A glutamate on one of the target's helices sits in the midst of the binding site, hydrogen-bonded to two tyrosines of the starting nanobody. The target is the DUF2132 domain-containing protein of Candidatus Nitrospira nitrificans. Nothing here was measured: all structures and binding effects are computational predictions.

Target sequence: MNQPRSMTHPRDPLHGMTLETIITTLVARHGWAKLGARVPIRCFRHHPTIRSSLTFLRKTPWARKRVEQMFIAELP

Starting nanobody: EVQLVESGGGLVQAGGSLRLSCAASGRTDDIYAMGWFRQAPGKERTFVARISWSGDFTYYADSVKGRFTISRDNAKNTVYLQMNSLKPEDTAIYYCAAIVIDDGYRLSYYWGQGTQVTVSS

Modelled complex:
């Protein structure tokens, strides 16, 4: 195989990660306002909570992927 | 399952510019982000820039901010790294990477073969 899944990869930064930890981290990092500006979904803009956001994201694959993409792109 | 082909490397004088390309093929539906890493002789591979697959989110190493721009072509599975104001310290093999996540949040990296960038003073 000429494309191994991991060659000189650093430690997996998502080991043990959950969607809840991802959203909690993004909210702590950016706040709800910036998060809603970057990912414009209603649950981030109208009375946002971690719980309501998790409920929406678990039901909404396109939104979940968008949030996950933001998190991955920002990895150190 | 993902194949990456870099191009655009070469020799350039300090202060000059180069544009790297990375074409992705295969199972690209699972890609979450693509990026560039570089490896100077005798050193470890280090992060340069990353762009989300949607194109909305970018991130840069401090050493290249303001000089390098990562972008994605919507019509192609291709990511670009525009490198301006190049310095001898930018000399390295540049590797394209594609980042895939499975259901358990396990990261998998797919790597290209690398393209040499040499910046002469």

Numbering runs sequentially along each chain, not by an antibody scheme. The glutamate is target E68, and its partners are binder Y32 in CDR1 and Y105 in CDR3. Each round modifies the current lead, initially the starting nanobody, and replacements carry forward only when a variant takes its place.

Round 1 makes S54Q+R106H, and predicted binding is essentially unchanged. In CDR2, S54 hydrogen-bonds to target Q69, whereas the longer glutamine only grazes Q69 and R66. Binder position 106 brushes target D12 either way. The serine's bond therefore seems dispensable.

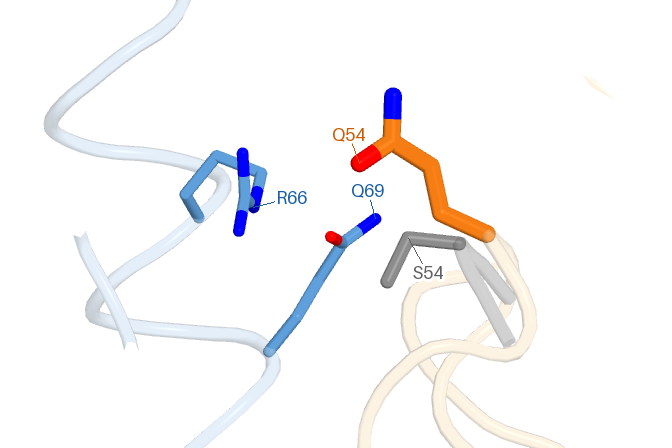
S54Q beside target R66 and Q69, with the old side chain gray, the new one orange and target residues blue. Dashes in these pictures mark polar contacts in a single prediction; the text counts only contacts that most of the models share.

Round 2, R50W+F57M, is predicted to destabilize the complex. Binder R50 hydrogen-bonds to the backbone of target I72, A73 and L75, while binder F57 rests against target R38, V39 and M70. The variant cannot be placed reliably. Tryptophan lacks arginine's array of donors, a plausible cause, though the methionine may contribute.

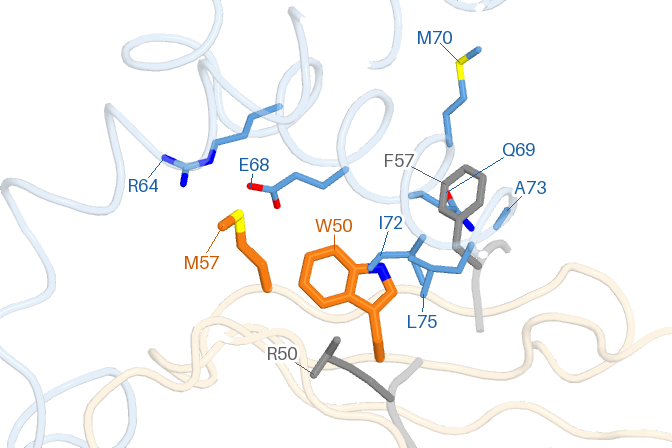
R50W+F57M with target M70, I72, A73 and L75.

In round 3, Y32P+Y105A is predicted to bind more weakly. Both hydrogen-bond partners of target E68 disappear, along with the ring that covers target L14, M17, T18, L19 and I22. No dependable structure emerges, and proline might also distort CDR1.

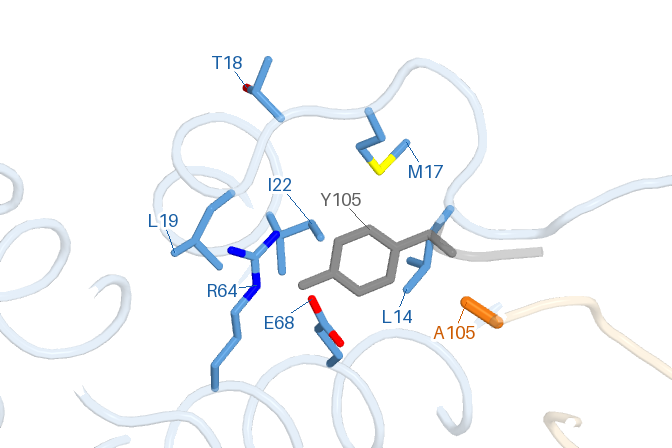
Y105A with target L14, M17, L19, I22 and E68.

Round 4 tries W53R+F57L in CDR2, and weaker binding is predicted. Binder W53 hardly reaches target Q69, so losing the better-packed ring at 57 may matter more, but the variant's position is too uncertain to tell.

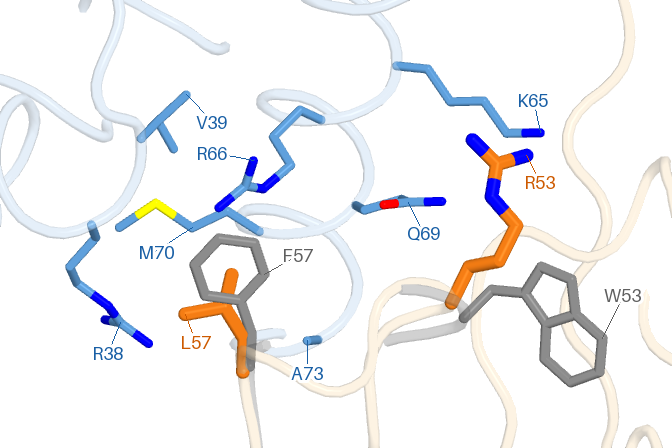
W53R+F57L with target R38, V39, Q69 and M70.

Round 5, I31T+Y59R, is predicted to stabilize the complex and becomes the current lead. Binder position 31 skims target K65 and Q69 before and after. Arginine at 59 keeps the tyrosine's contact with target E74 and gives up L75. Elsewhere, binder S54 gains a backbone hydrogen bond to target Q69, and binder L107 leaves target P13. Positive charge beside E74 may explain the gain, although neither replacement is tested alone.

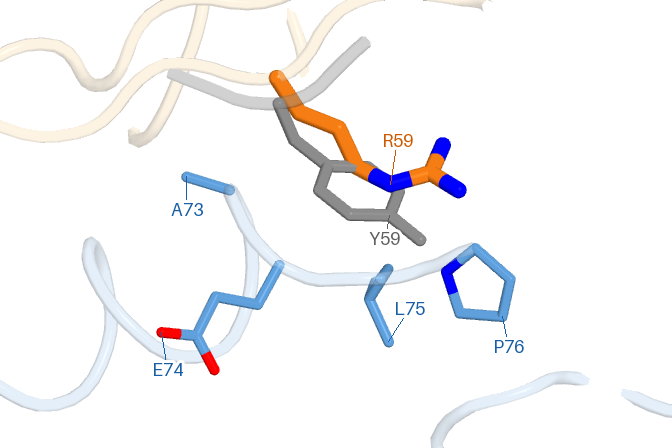
Y59R with target A73, E74, L75 and P76.

In round 6, F57V+V100D is predicted to bind much more tightly and takes over as the current lead. In CDR3, V100 has no stable partner, but aspartate forms a salt bridge with target K65, despite the negative E68 nearby. The smaller valine at 57 contacts target A73 instead of R38 and M70.

Binder A33 and I99 gain backbone hydrogen bonds to target Q69, and binder L107 reaches target L75. Meanwhile, binder D29 and Y32 lose their bonds to target K65 and E68, respectively. The benefit could come from the salt bridge, this wider resettling, or both.

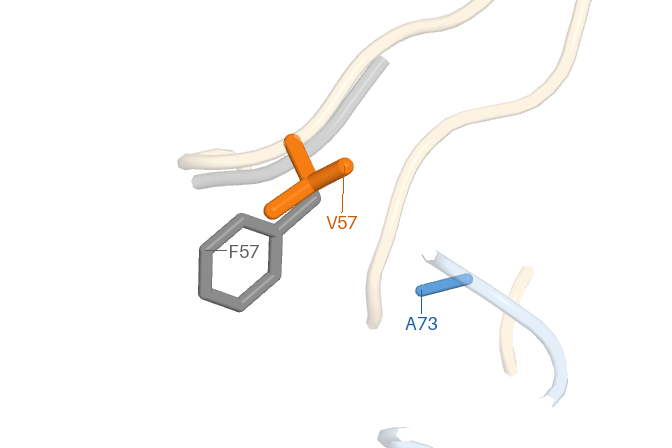
F57V beside target A73.

Round 7 combines S52W+R59Y+Y109W+Y110E and is predicted to destabilize the complex severely. In the current lead, R59 now hydrogen-bonds to the backbone of target L75, and binder Y110 lies against target P4. Binder S52 and Y109 make only glancing contacts. With no reliable model of the variant, lost contacts and crowding by tryptophan both remain possible causes.

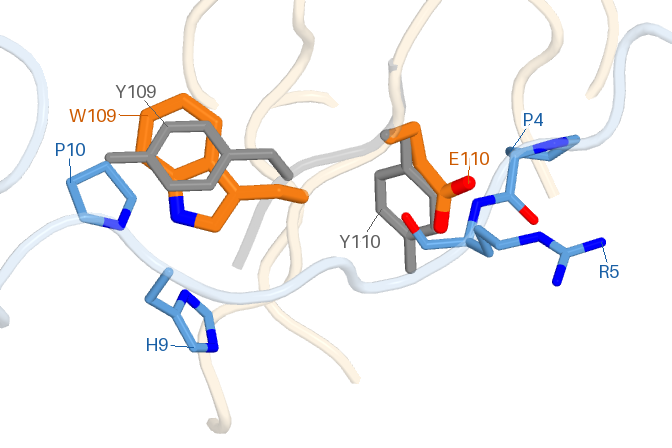
Y109W+Y110E with target P4, R5, H9 and P10.

With D100N+Y105V, round 8 is predicted to bind much more weakly. Asparagine removes the charge that pairs with target K65. Valine cannot hydrogen-bond to target E68 and is probably too short to cover M17, T18, L19 and I22. Either loss could explain why no clear binding arrangement emerges.

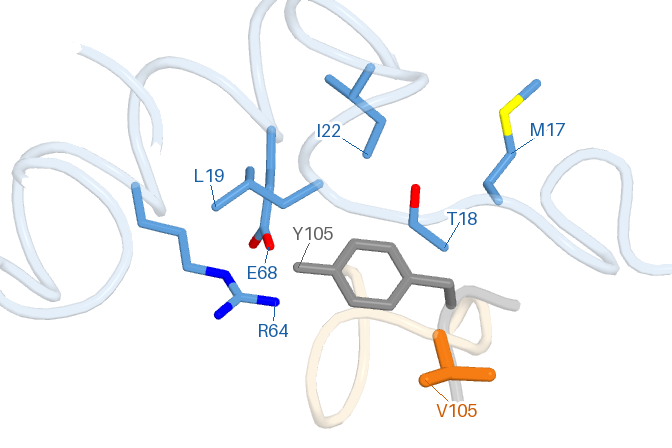
Y105V with target M17, T18, L19, I22 and E68.

Round 9 makes V57I+D102S, which is predicted to bind more weakly. Isoleucine extends beyond target A73 to R38 and E74, while binder position 102 has no lasting contact in either form. Binder R106 gains a salt bridge with target D12, but binder Y110 loses target P4. These mixed changes do not clearly explain the result.

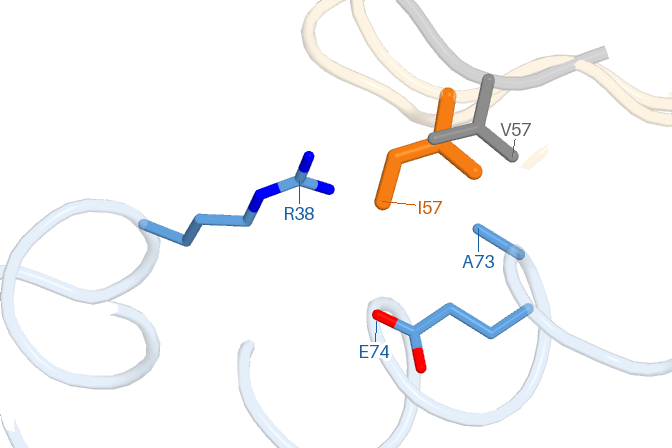
V57I with target R38, A73 and E74.

For round 10, R59G+Y105Q+R106K+S108Y, the prediction is a strongly destabilized complex. Glycine has no side chain to reach the backbone of target L75, and glutamine offers no ring to the hydrophobic patch around target L19. Binder R106 and S108 touch the target only lightly beforehand, making them less obvious suspects, but the variant has no trustworthy structure to check.

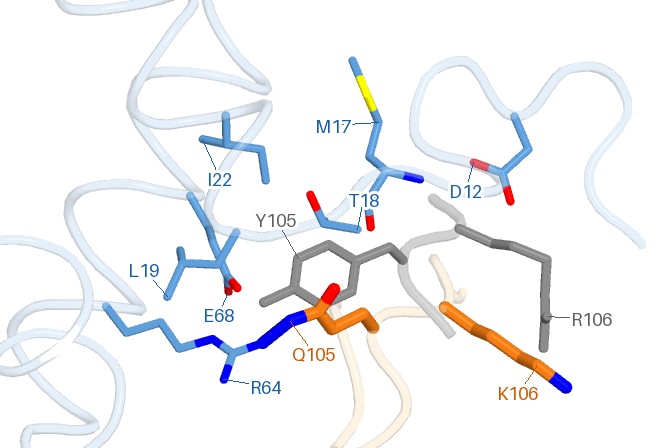
Y105Q+R106K with target D12, M17, L19, I22 and E68.

Round 11 introduces D102H+S108P, and much weaker binding is predicted. Binder D102 has no regular partner and S108 merely grazes target S6, so direct contacts do not explain it. The variant's placement is unresolved; proline may restrict the shape of CDR3.

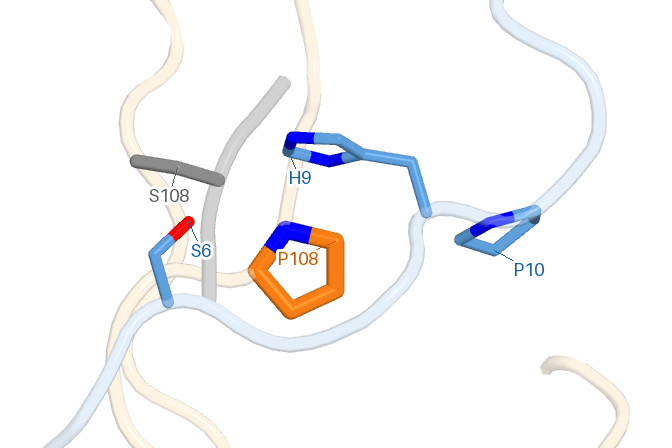
S108P with target S6, H9 and P10.

In round 12, R106F+Y109H is predicted to destabilize the complex. Both original side chains make only light contact. Phenylalanine now lies against target T8 and D12, histidine pairs backbone to backbone with target R5, and binder Y105 and L107 gain contacts too. Added contacts evidently do not guarantee improvement, and removing a positive charge near target D12 may offset them.

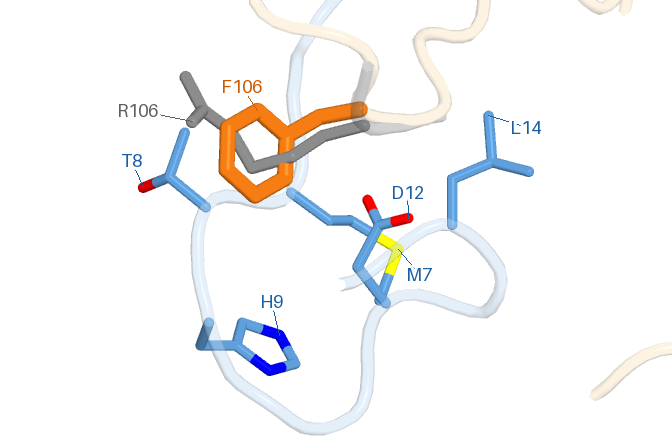
R106F with target T8, D12 and L14.

Round 13, I99P+R106N, is predicted to bind far more weakly. Binder I99 contacts target I72 and makes a backbone hydrogen bond to Q69. Proline, which constrains the backbone and lacks an amide hydrogen, does neither and meets target A73 instead. Asparagine at 106 finds no steady partner. The nanobody shifts, with I101 losing target L14 and its L107 losing target L75, which suggests a disturbance across CDR3.

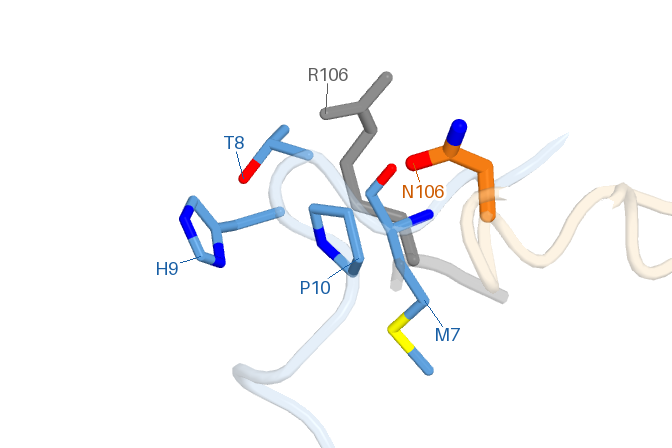
R106N with target M7, T8, H9 and P10.

Round 14 tests T31S+Y32W+A33Y+Y105M, and a large destabilization is predicted. Binder residues 31 to 33 line target Q69, where bulkier rings could disrupt the backbone bond from binder A33. Methionine at 105 is hydrophobic but lacks the hydroxyl that bonds to target E68. Both explanations are tentative, since the variant settles into no definite position.

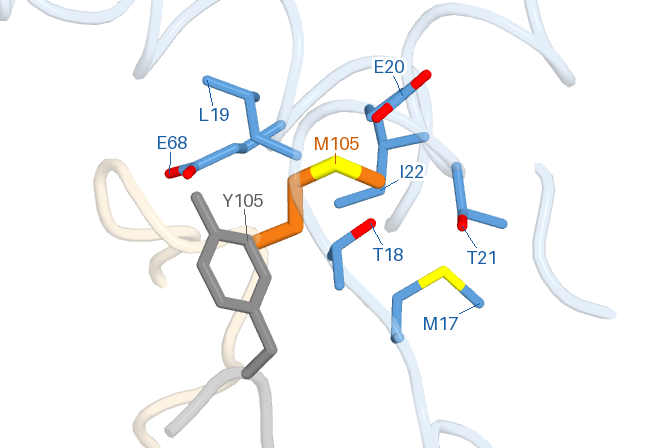
Y105M with target M17, L19, I22 and E68.

In round 15, D29F+W53L+D56R+I101L is predicted to bind more tightly and becomes the current lead. Binder positions 29, 53 and 56 have no steady contact beforehand, and 29 still has none. Leucine at 53 now rests on target Q69. Leucine at 101 keeps target E68 and I72 while releasing L14, and binder Y105 adds packing against target E68. Better fit along this helix may be responsible, since binder R56 comes close to the like-charged target R38, which should not help by itself.

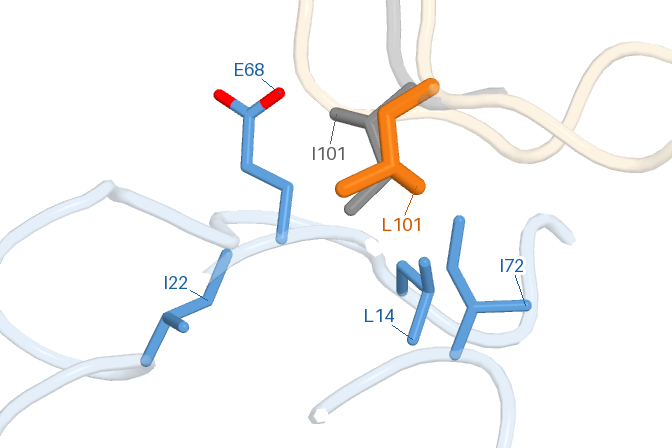
I101L with target L14, I22, E68 and I72.

Round 16 applies R56D+R59Y and is predicted to bind much more weakly. Aspartate removes the apparent repulsion with target R38 but scarcely touches it, and tyrosine contacts target P76 instead of E74. Together with round 5, this suggests that arginine suits binder position 59, though its effect is not isolated.

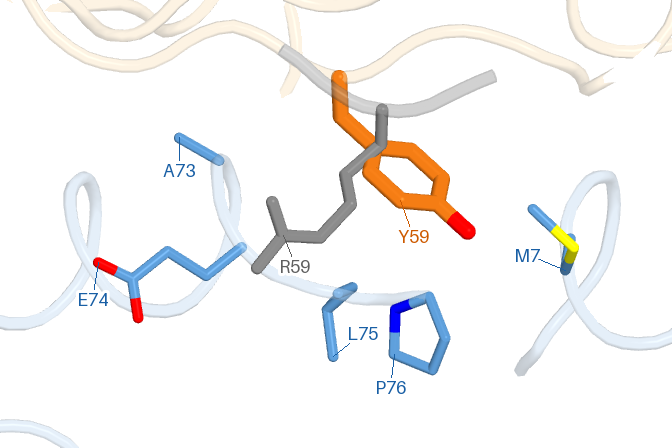
R59Y with target E74, L75 and P76.

Round 17, Y32I+R56D+R59Y+L101V, is predicted to destabilize the complex greatly. Smaller side chains at 32 and 101 could loosen packing on target K65, E68 and I72. However, no reliable structure results, and the other two replacements already produce a large predicted loss in round 16.

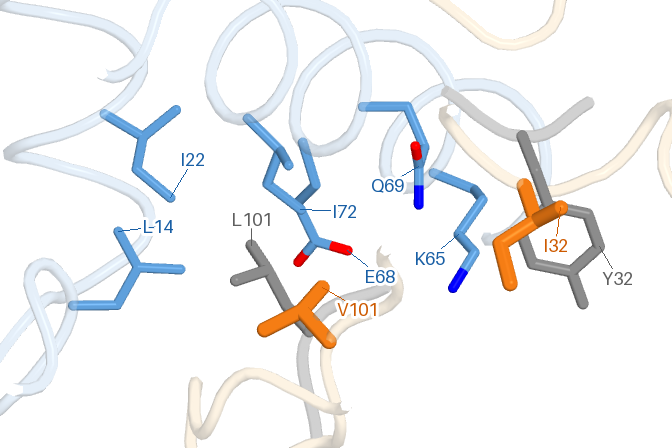
Y32I+L101V with target K65, E68, Q69 and I72.

With R50S+L107F, round 18 is predicted to bind far more weakly. Serine is probably too short to reproduce arginine's bonds to the backbone of target I72, A73 and L75. Phenylalanine may fit poorly where leucine meets target L14 and L75. The variant cannot be positioned well enough to distinguish these effects.

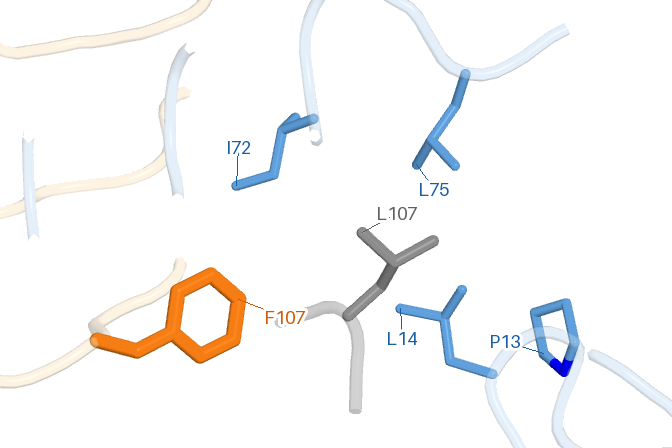
L107F with target P13, L14, I72 and L75.

The best design overall comes from round 15. It carries D29F+I31T+W53L+D56R+F57V+Y59R+V100D+I101L and is predicted to bind much more tightly than the starting nanobody, with a confidently modelled interface.

Final sequence: EVQLVESGGGLVQAGGSLRLSCAASGRTFDTYAMGWFRQAPGKERTFVARISLSGRVTRYADSVKGRFTISRDNAKNTVYLQMNSLKPEDTAIYYCAAIDLDDGYRLSYYWGQGTQVTVSS

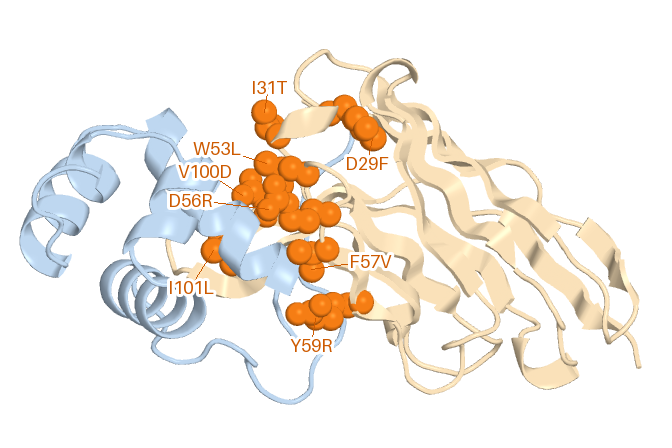
The final complex, with the target pale blue, the binder pale orange and side chains that differ from the start as orange spheres.

For this target, the predictions favor a binder that grips the helix from K65 to A73 and covers the neighboring hydrophobic patch. In CDR3, that means tyrosine at 105, spanning target M17, L19 and I22 while bonding to E68, and aspartate at 100 facing target K65. Aliphatic side chains at 99, 101 and 107 cover target I72, L14 and L75. Arginine at 106 pairs with target D12, and binder residues 109 to 111 hold the target's N-terminal stretch.

In CDR2, the favored pattern is arginine at 50 for the target backbone at the helix end, arginine at 59 beside target E74, and modest aliphatic residues at 53 and 57. The predictions disfavor removing binder Y105 or R50, placing proline in CDR3, and adding bulk around binder A33, which joins I99 in making backbone bonds to target Q69. Because every round combines replacements, each of these single-position preferences remains an inference.